Student: The target is a copG family ribbon-helix-helix protein from Megamonas: MSRLTIRFSESEDLKLSRLADESGITKSQYIRNLLNRTNFQPQHNNTDSTGLNENLSQIAESMNNVSIYLNNINSHLDKQNQLLDFLVKNSKISNSKIEMNFQLICQILMTKFTSEKVSQMIFKIKERLK

The starting minibinder is: SDPEDQILEEKLAEDDEKIKKLPPSMAAQKEAFELMAALAVLIIKMSKRAAGSKTLDDAPDEDMEELIDLLVQGLRTYKKMREQAAAEAAA

Predicted structure:
């Protein structure tokens, strides 16, 4: 079990506290739930119109919370590079965890574009992989 | 200077040398982590520039090219991780 310390702005802390209280859990548990939730199985639960809008709203909230987490990590990127080196040297980080994190980032990224734009990006990526 | 700072600096320099001696699969893992951090930075930058928009479709060409380059590098690094891990297991 590793520990991560994150600094939040006052407004970020208030939002996190509200979300955790609404769920009846601690702030730490809420953050852990968001991380695990974004690794969901690809299941289709929505309906054609009303369910789709609610699902998009839920996805948008999840993406915002992941962005807050990633932004906090990034603010110390140069100093955190040393921690990454330590983790690689002293822990057995599996390739499947790295694959999952990359897939998560790609999944988040693709939700920020229309399907037409995603198709264009995939085409350009395939051309460069040749 | 503070002795704790000196010890940390020595450990960081030592760790840098050890990274150069890491098995190729672990070096690729470090590359993948650094790449994911770069992707996160870029996504945050693009999201801030698109404030008020529902999509990033209109992102500047410079950001889109960097994004595609990072994604291509990510796929290559991921493939390298698998190949080097397989080679190390076979040795």
């Amino acid at each position: 079990m590793s520990r991560l310390t994150i600094r939040f702005s006052e407004s970020e802390d208030l939002k996190l506290s509200r979300l955790a209280d609404e769920s009846g859990i601690t702030k730490s548990q809420y953050i852990r739930n968001l991380l695990n939730r974004t690794n969901f199985q690809p299941q289709h639960n929505n309906t054609d119109s009303t369910g789709l809008n609610e699902n998009l709203s839920q996805i948008a909230e999840s993406m915002n919370n992941v962005s807050i987490y990633l932004n906090n990590i990034n603010s110390h990127l140069d100093k955190q590079n040393q921690l990454l080196d330590f983790l690689v040297k002293n822990s057995k980080i599996s390739n499947s965890k790295i694959e999952m994190n990359f897939q998560l980032i790609c999944q988040i990224l693709m939700t920020k574009f229309t399907s037409e734009k995603v198709s264009q990006m995939i085409f350009k990526i395939k051309e460069r992989l040749k | 200077s503070d002795p704790e700072d000196q010890i940390l600096e020595e450990k960081l320099a030592e760790d840098d040398e050890k990274i150069k001696k890491l098995p190729p699969s672990m070096a690729a893992q470090k590359e993948a982590f650094e790449l994911m951090a770069a992707l996160a930075v870029l996504i945050i930058k693009m999201s801030k520039r698109a404030a008020g928009s529902k999509t990033l479709d209109d992102a500047p060409d410079e950001d889109m090219e960097e994004l595609i380059d990072l994604l291509v590098q990510g796929l290559r690094t991921y493939k390298k991780m698998r190949e080097q891990a397989a080679a190390e297991a076979a040795a």

Tutor: Every structure and binding effect discussed here is a computational prediction, not a measurement.

Student: How would you describe the impact of Q29E with A37V on binding?

Tutor: Negligible, the predictions suggest. In the binder's second helix, Q29 hydrogen-bonds to target N95 and the I93 backbone. In a shifted pose, E29 loses those bonds but lies against target I93 and I98, so the bonds seem dispensable. Binder position 37 makes no lasting contact either way.

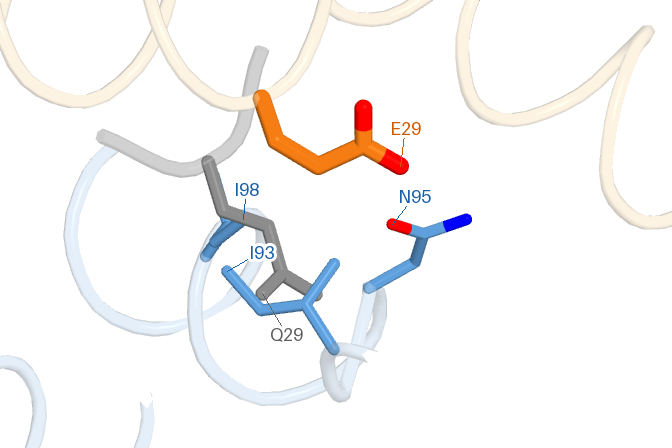
Q29E near target I93, N95 and I98, with the old binder overlaid on the new pose, the old side chain gray, the new orange and target residues blue. Here and below, any dashes link polar atoms that lie close in one sampled model; the description keeps to bonds found in a majority of the models.

Student: Assess whether Q29W with V41S damages binding.

Tutor: It doesn't; predicted binding is stable. W29 spreads across target I93, S94, N95 and I98 and still hydrogen-bonds to N95, while binder position 41 stays out of contact. The starting design remains the parent sequence.

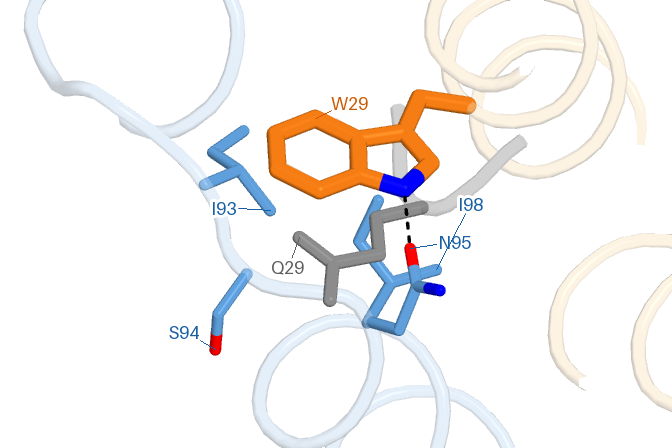
Q29W beside target I93, S94, N95 and I98, with the old binder overlaid on the new pose.

Student: Do D15V and I68L together leave binding unchanged?

Tutor: No, predicted binding goes up. In the first helix, D15 has no steady partner, whereas V15 meets target L84, a natural match for a nonpolar side chain. In the third helix, L68 keeps isoleucine's contacts with target K124 and R128 and adds M121 and I125. The pose shifts, bringing binder L8 and K11 against target N74. Either edit could be responsible, and both enter the parent sequence.

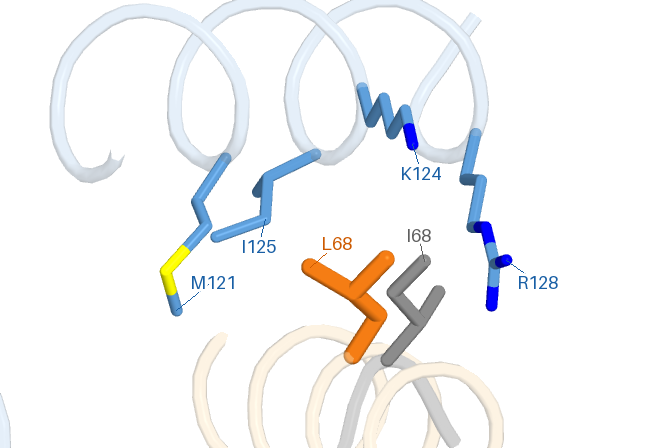
I68L among target M121, K124, I125 and R128, with the old binder overlaid on the new pose.

Student: Would the K18R, G74F mutant be preferred over the parent sequence for engaging the target?

Tutor: No; neither is predicted to bind better. R18, in the first helix, keeps lysine's hydrogen bond to target N81 but loses its salt bridge to D85. F74, in the third, reaches target I98 and F102, while binder V15 leaves target L84. Gains and losses may cancel.

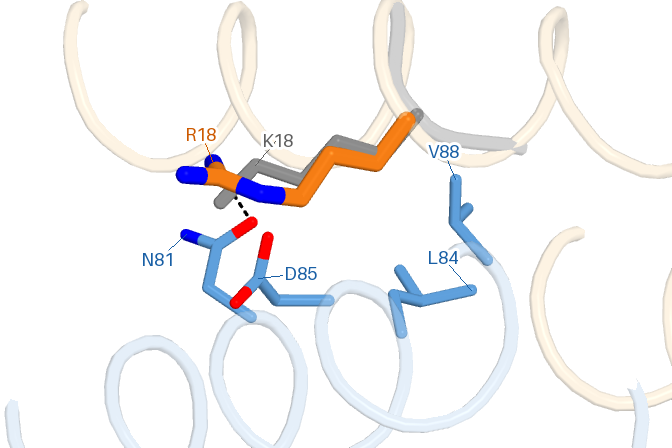
K18R near target N81, L84, D85 and V88.

Student: Relative to the parent sequence, is Y78D a tighter or a looser binder?

Tutor: Neither; modelled affinity is about the same. Y78, in the third helix, covers target I98, E99 and F102. Aspartate touches only E99, placing like charges together. That looks unfavorable, so the contacts don't explain the tolerance.

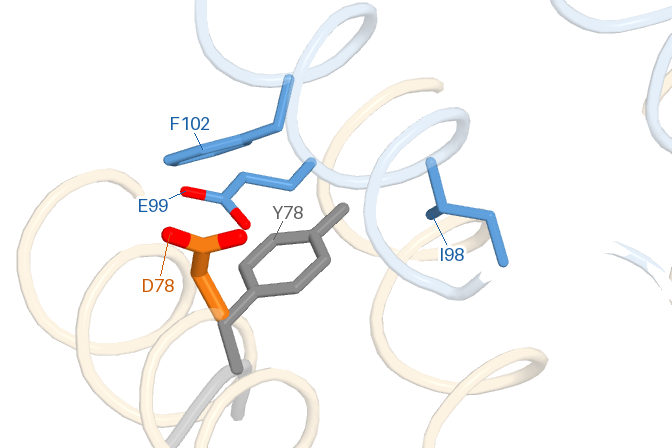
Y78D near target I98, E99 and F102.

Student: And how would you describe the impact of Y78H?

Tutor: Positive, according to the prediction. Histidine's smaller ring keeps those same target neighbors, though it loses tyrosine's hydrogen bond to the I98 backbone. It may fit better without bringing a negative charge to E99, but the contacts show no clear cause. H78 joins the parent sequence.

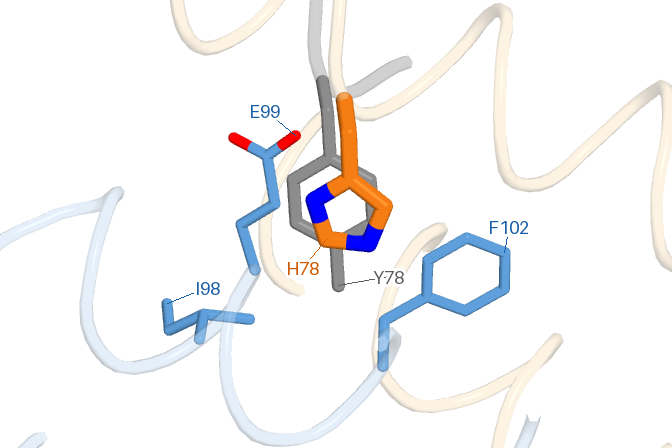
Y78H against target I98, E99 and F102.

Student: Assess whether F33I with L67M damages binding.

Tutor: It does; predicted binding suffers. From the second helix, F33 spans target Q80, L83, L84, L87 and I98, while the smaller isoleucine reaches only L84. M67, in the third helix, keeps target L109 and F113 and adds M121. Losing the ring is the likelier cause, though neither edit appears alone.

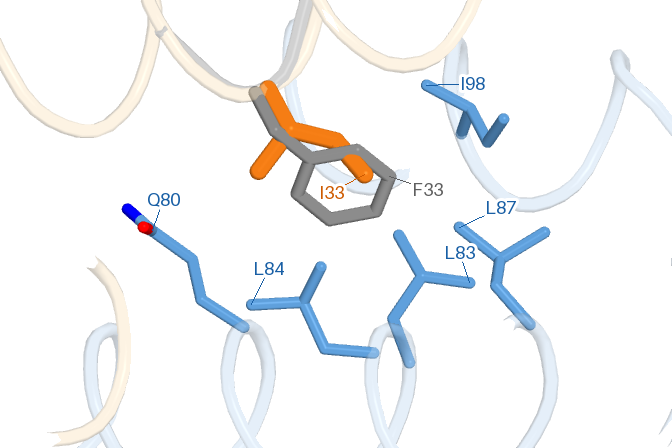
F33I near target Q80, L83, L84, L87 and I98.

Student: Do L8A and I43V leave binding unchanged?

Tutor: Yes, essentially unchanged in the prediction. A8, in the first helix, loses target L70 but makes a backbone hydrogen bond to N74. V43, in the second, loses target I73 and I105 while keeping Y69 and L109. Smaller nonpolar side chains seem adequate here.

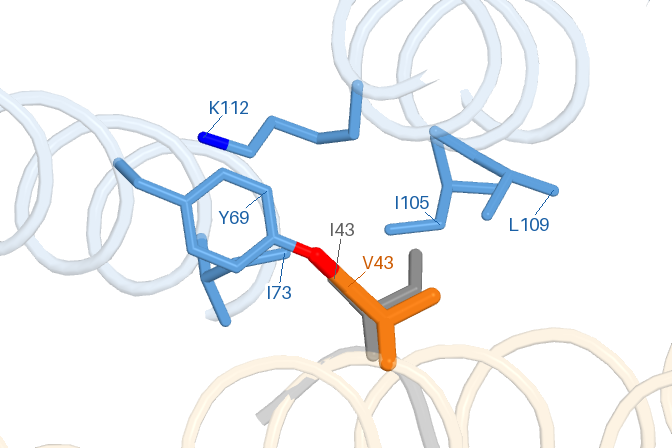
I43V near target Y69, I73, I105, L109 and K112.

Student: Would the I7E mutant be preferred over the parent sequence?

Tutor: No; neither has a predicted advantage. Isoleucine and glutamate both merely graze target N74 from the first helix. Binder L8 and I44 lose touch with target L70, at no evident cost.

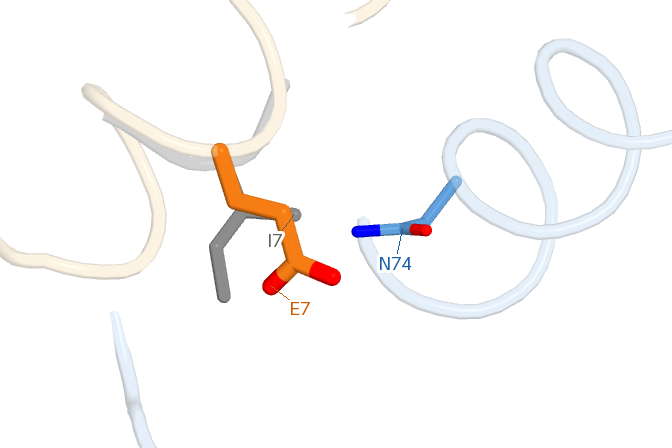
I7E near target N74.

Student: Is S47A a tighter or a looser binder than the parent sequence?

Tutor: Neither; computed affinity is similar. Both small side chains rest against target Y69 from the second helix, so serine's hydroxyl appears unnecessary.

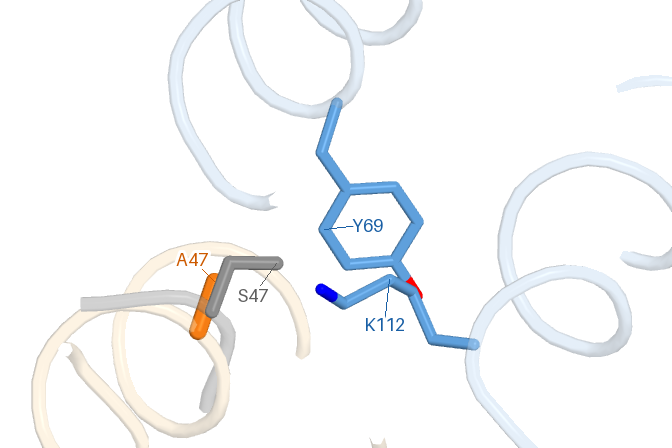
S47A near target Y69 and K112.

Student: What is the impact of L22N on binding?

Tutor: Strongly negative, the prediction says. L22, in the loop after the first helix, nestles against target L84, L87 and V88. Polar asparagine suits that greasy patch poorly and makes no lasting contact. The pose shifts, and binder L8 and K11 lose their hold on target N74. The leucine probably anchors the first helix.

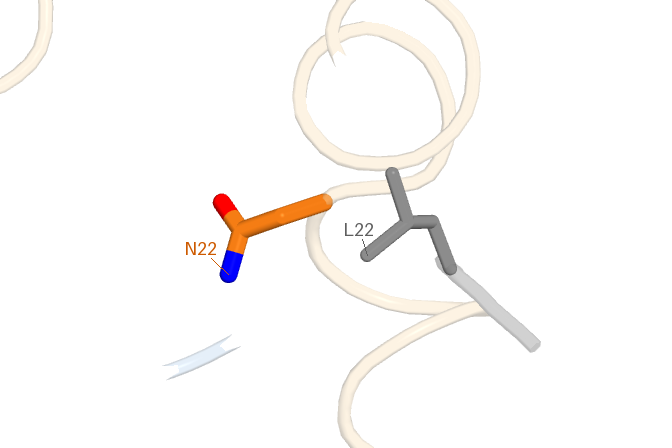
L22N, with the old binder overlaid on the new pose and no target residue close enough to draw.

Student: Assess whether E4Q with I7E damages binding.

Tutor: It doesn't; predicted binding improves. Near the start of the first helix, E4 only brushes the target. Q4, whose amide can both donate and accept hydrogen bonds, bonds to target N71 and the S67 backbone and lies against L70. E7 now hydrogen-bonds to target N74. Since I7E alone makes no difference, Q4 probably matters, by itself or with E7. Both enter the parent sequence.

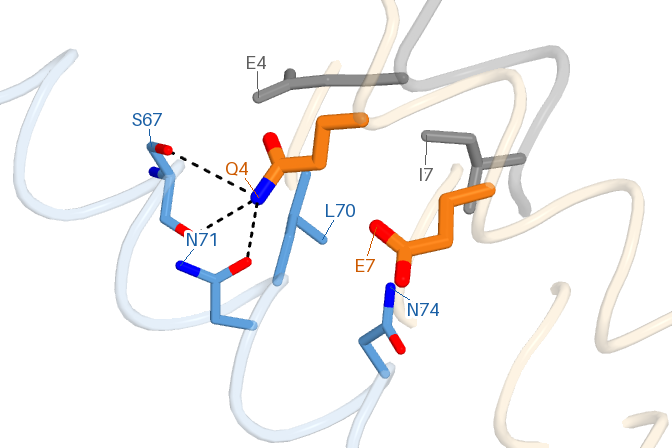
E4Q and I7E beside target S67, L70, N71 and N74.

Student: Does E14D leave binding unchanged?

Tutor: Yes, as modelled. E14, in the first helix, leans on target N81, which the shorter aspartate hardly reaches. That contact seems to contribute little.

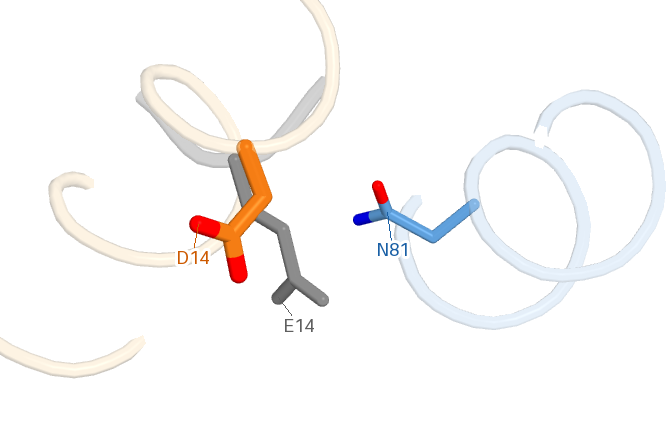
E14D near target N81.

Student: Would the E7H mutant be preferred over the parent sequence?

Tutor: No, the parent sequence is predicted to bind better. Histidine loses glutamate's hydrogen bond to target N74 and finds no steady partner, while binder L22 slips off target V88. With Q4 present, E7 appears to help seat the first helix.

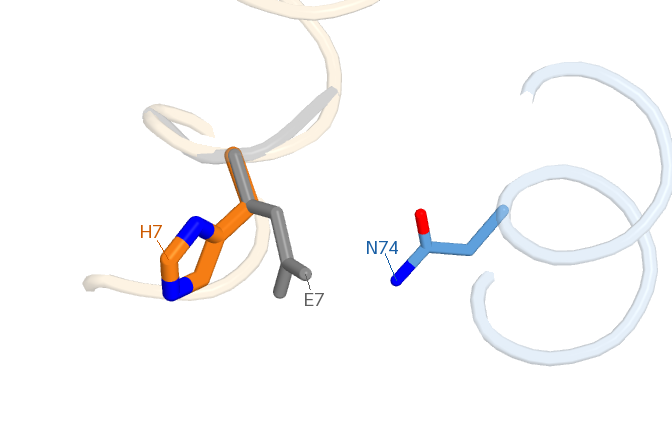
E7H near target N74.

Student: Is the E14Y, S47L mutant a tighter or a looser binder?

Tutor: Looser, by prediction. Y14 keeps target N81 and adds a hydrogen bond to D85, while L47 trades target Y69 for K112. Meanwhile, binder Q4 and E7 lose their bonds to target S67 and N74, and E7 sits near the like-charged target D78. Added bulk at either position may disturb the first helix.

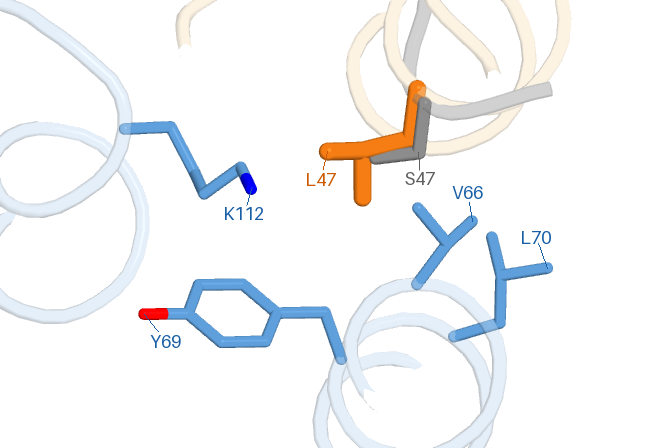
S47L near target V66, Y69, L70 and K112.

Student: How would you describe the impact of A51V with G52E?

Tutor: Negligible, going by the prediction. In the loop after the second helix, V51 reaches target M63 and V66, which alanine does not, and position 52 still only skims target S62. Binder K54 loses its backbone hydrogen bond to target K112, perhaps offsetting the gain.

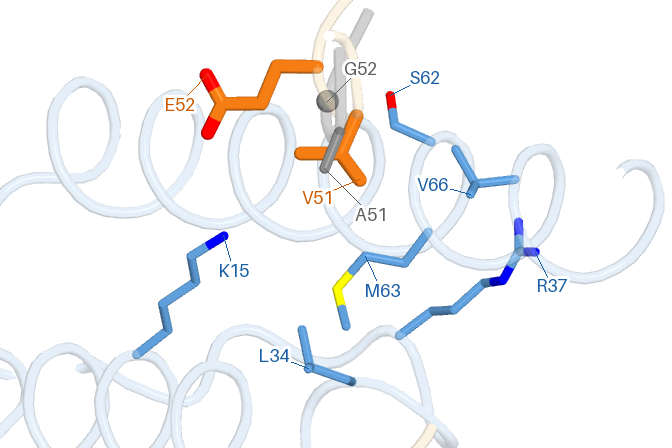
A51V and G52E near target K15, L34, R37, S62, M63 and V66.

Student: Assess whether A51M with L71N damages binding.

Tutor: It does; modelled binding suffers. M51, like alanine, has no steady partner. In the third helix, L71 sits against target L109 and I125, but asparagine keeps only I125, and binder L75 loses target F102. A polar amide on this hydrophobic face is the likelier cause, although the edits come together.

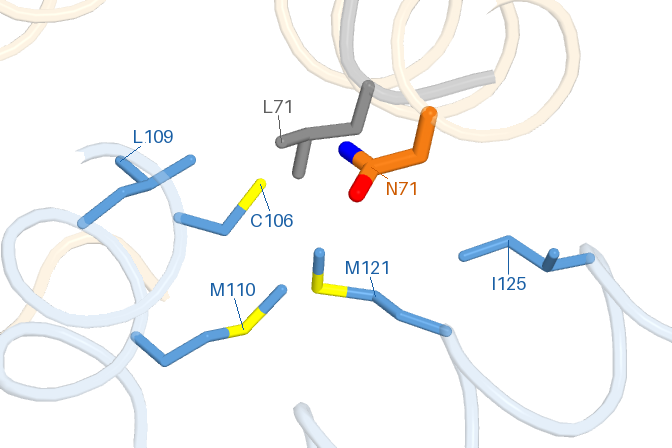
L71N near target C106, L109, M110, M121 and I125.

Student: Which design comes out best overall?

Tutor: The one carrying E4Q, I7E, D15V, I68L and Y78H, with a confidently modelled interface and far better predicted binding than the start: SDPQDQELEEKLAEVDEKIKKLPPSMAAQKEAFELMAALAVLIIKMSKRAAGSKTLDDAPDEDMEELLDLLVQGLRTHKKMREQAAAEAAA

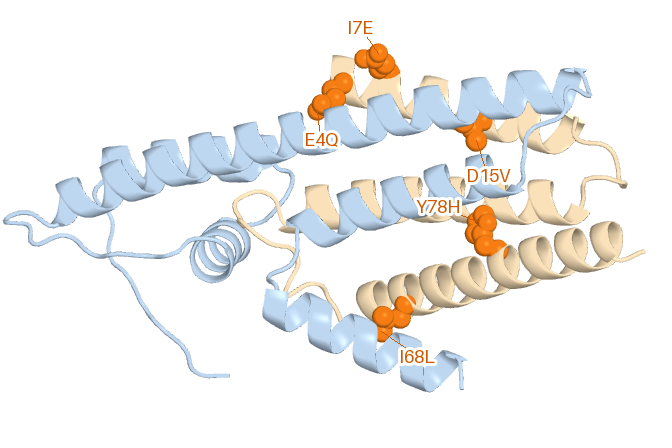
The final complex, with the target pale blue, the binder pale orange and side chains that differ from the start as orange spheres.

Student: What does this target want from a binder?

Tutor: The predictions favor nonpolar cover on two patches. Target L84, L87 and V88 are met by binder L22, supported by V15 and the aromatic F33. Target L109, M121 and I125 are met by binder leucines 67, 68 and 71. L22 has the clearest evidence, since its edit stands alone.

Around those patches, the predictions favor hydrogen-bonding side chains, Q4 and E7, facing target S67, N71 and N74, and histidine at binder position 78 beside target I98, E99 and F102. Binder position 29 tolerates varied chemistry, and extra contacts alone promise no gain.

They argue against asparagine at binder position 22 and histidine at 7. Less certainly, because those edits come in pairs, they disfavor a polar residue at 71, losing the ring at 33, and enlarging 14 and 47 together.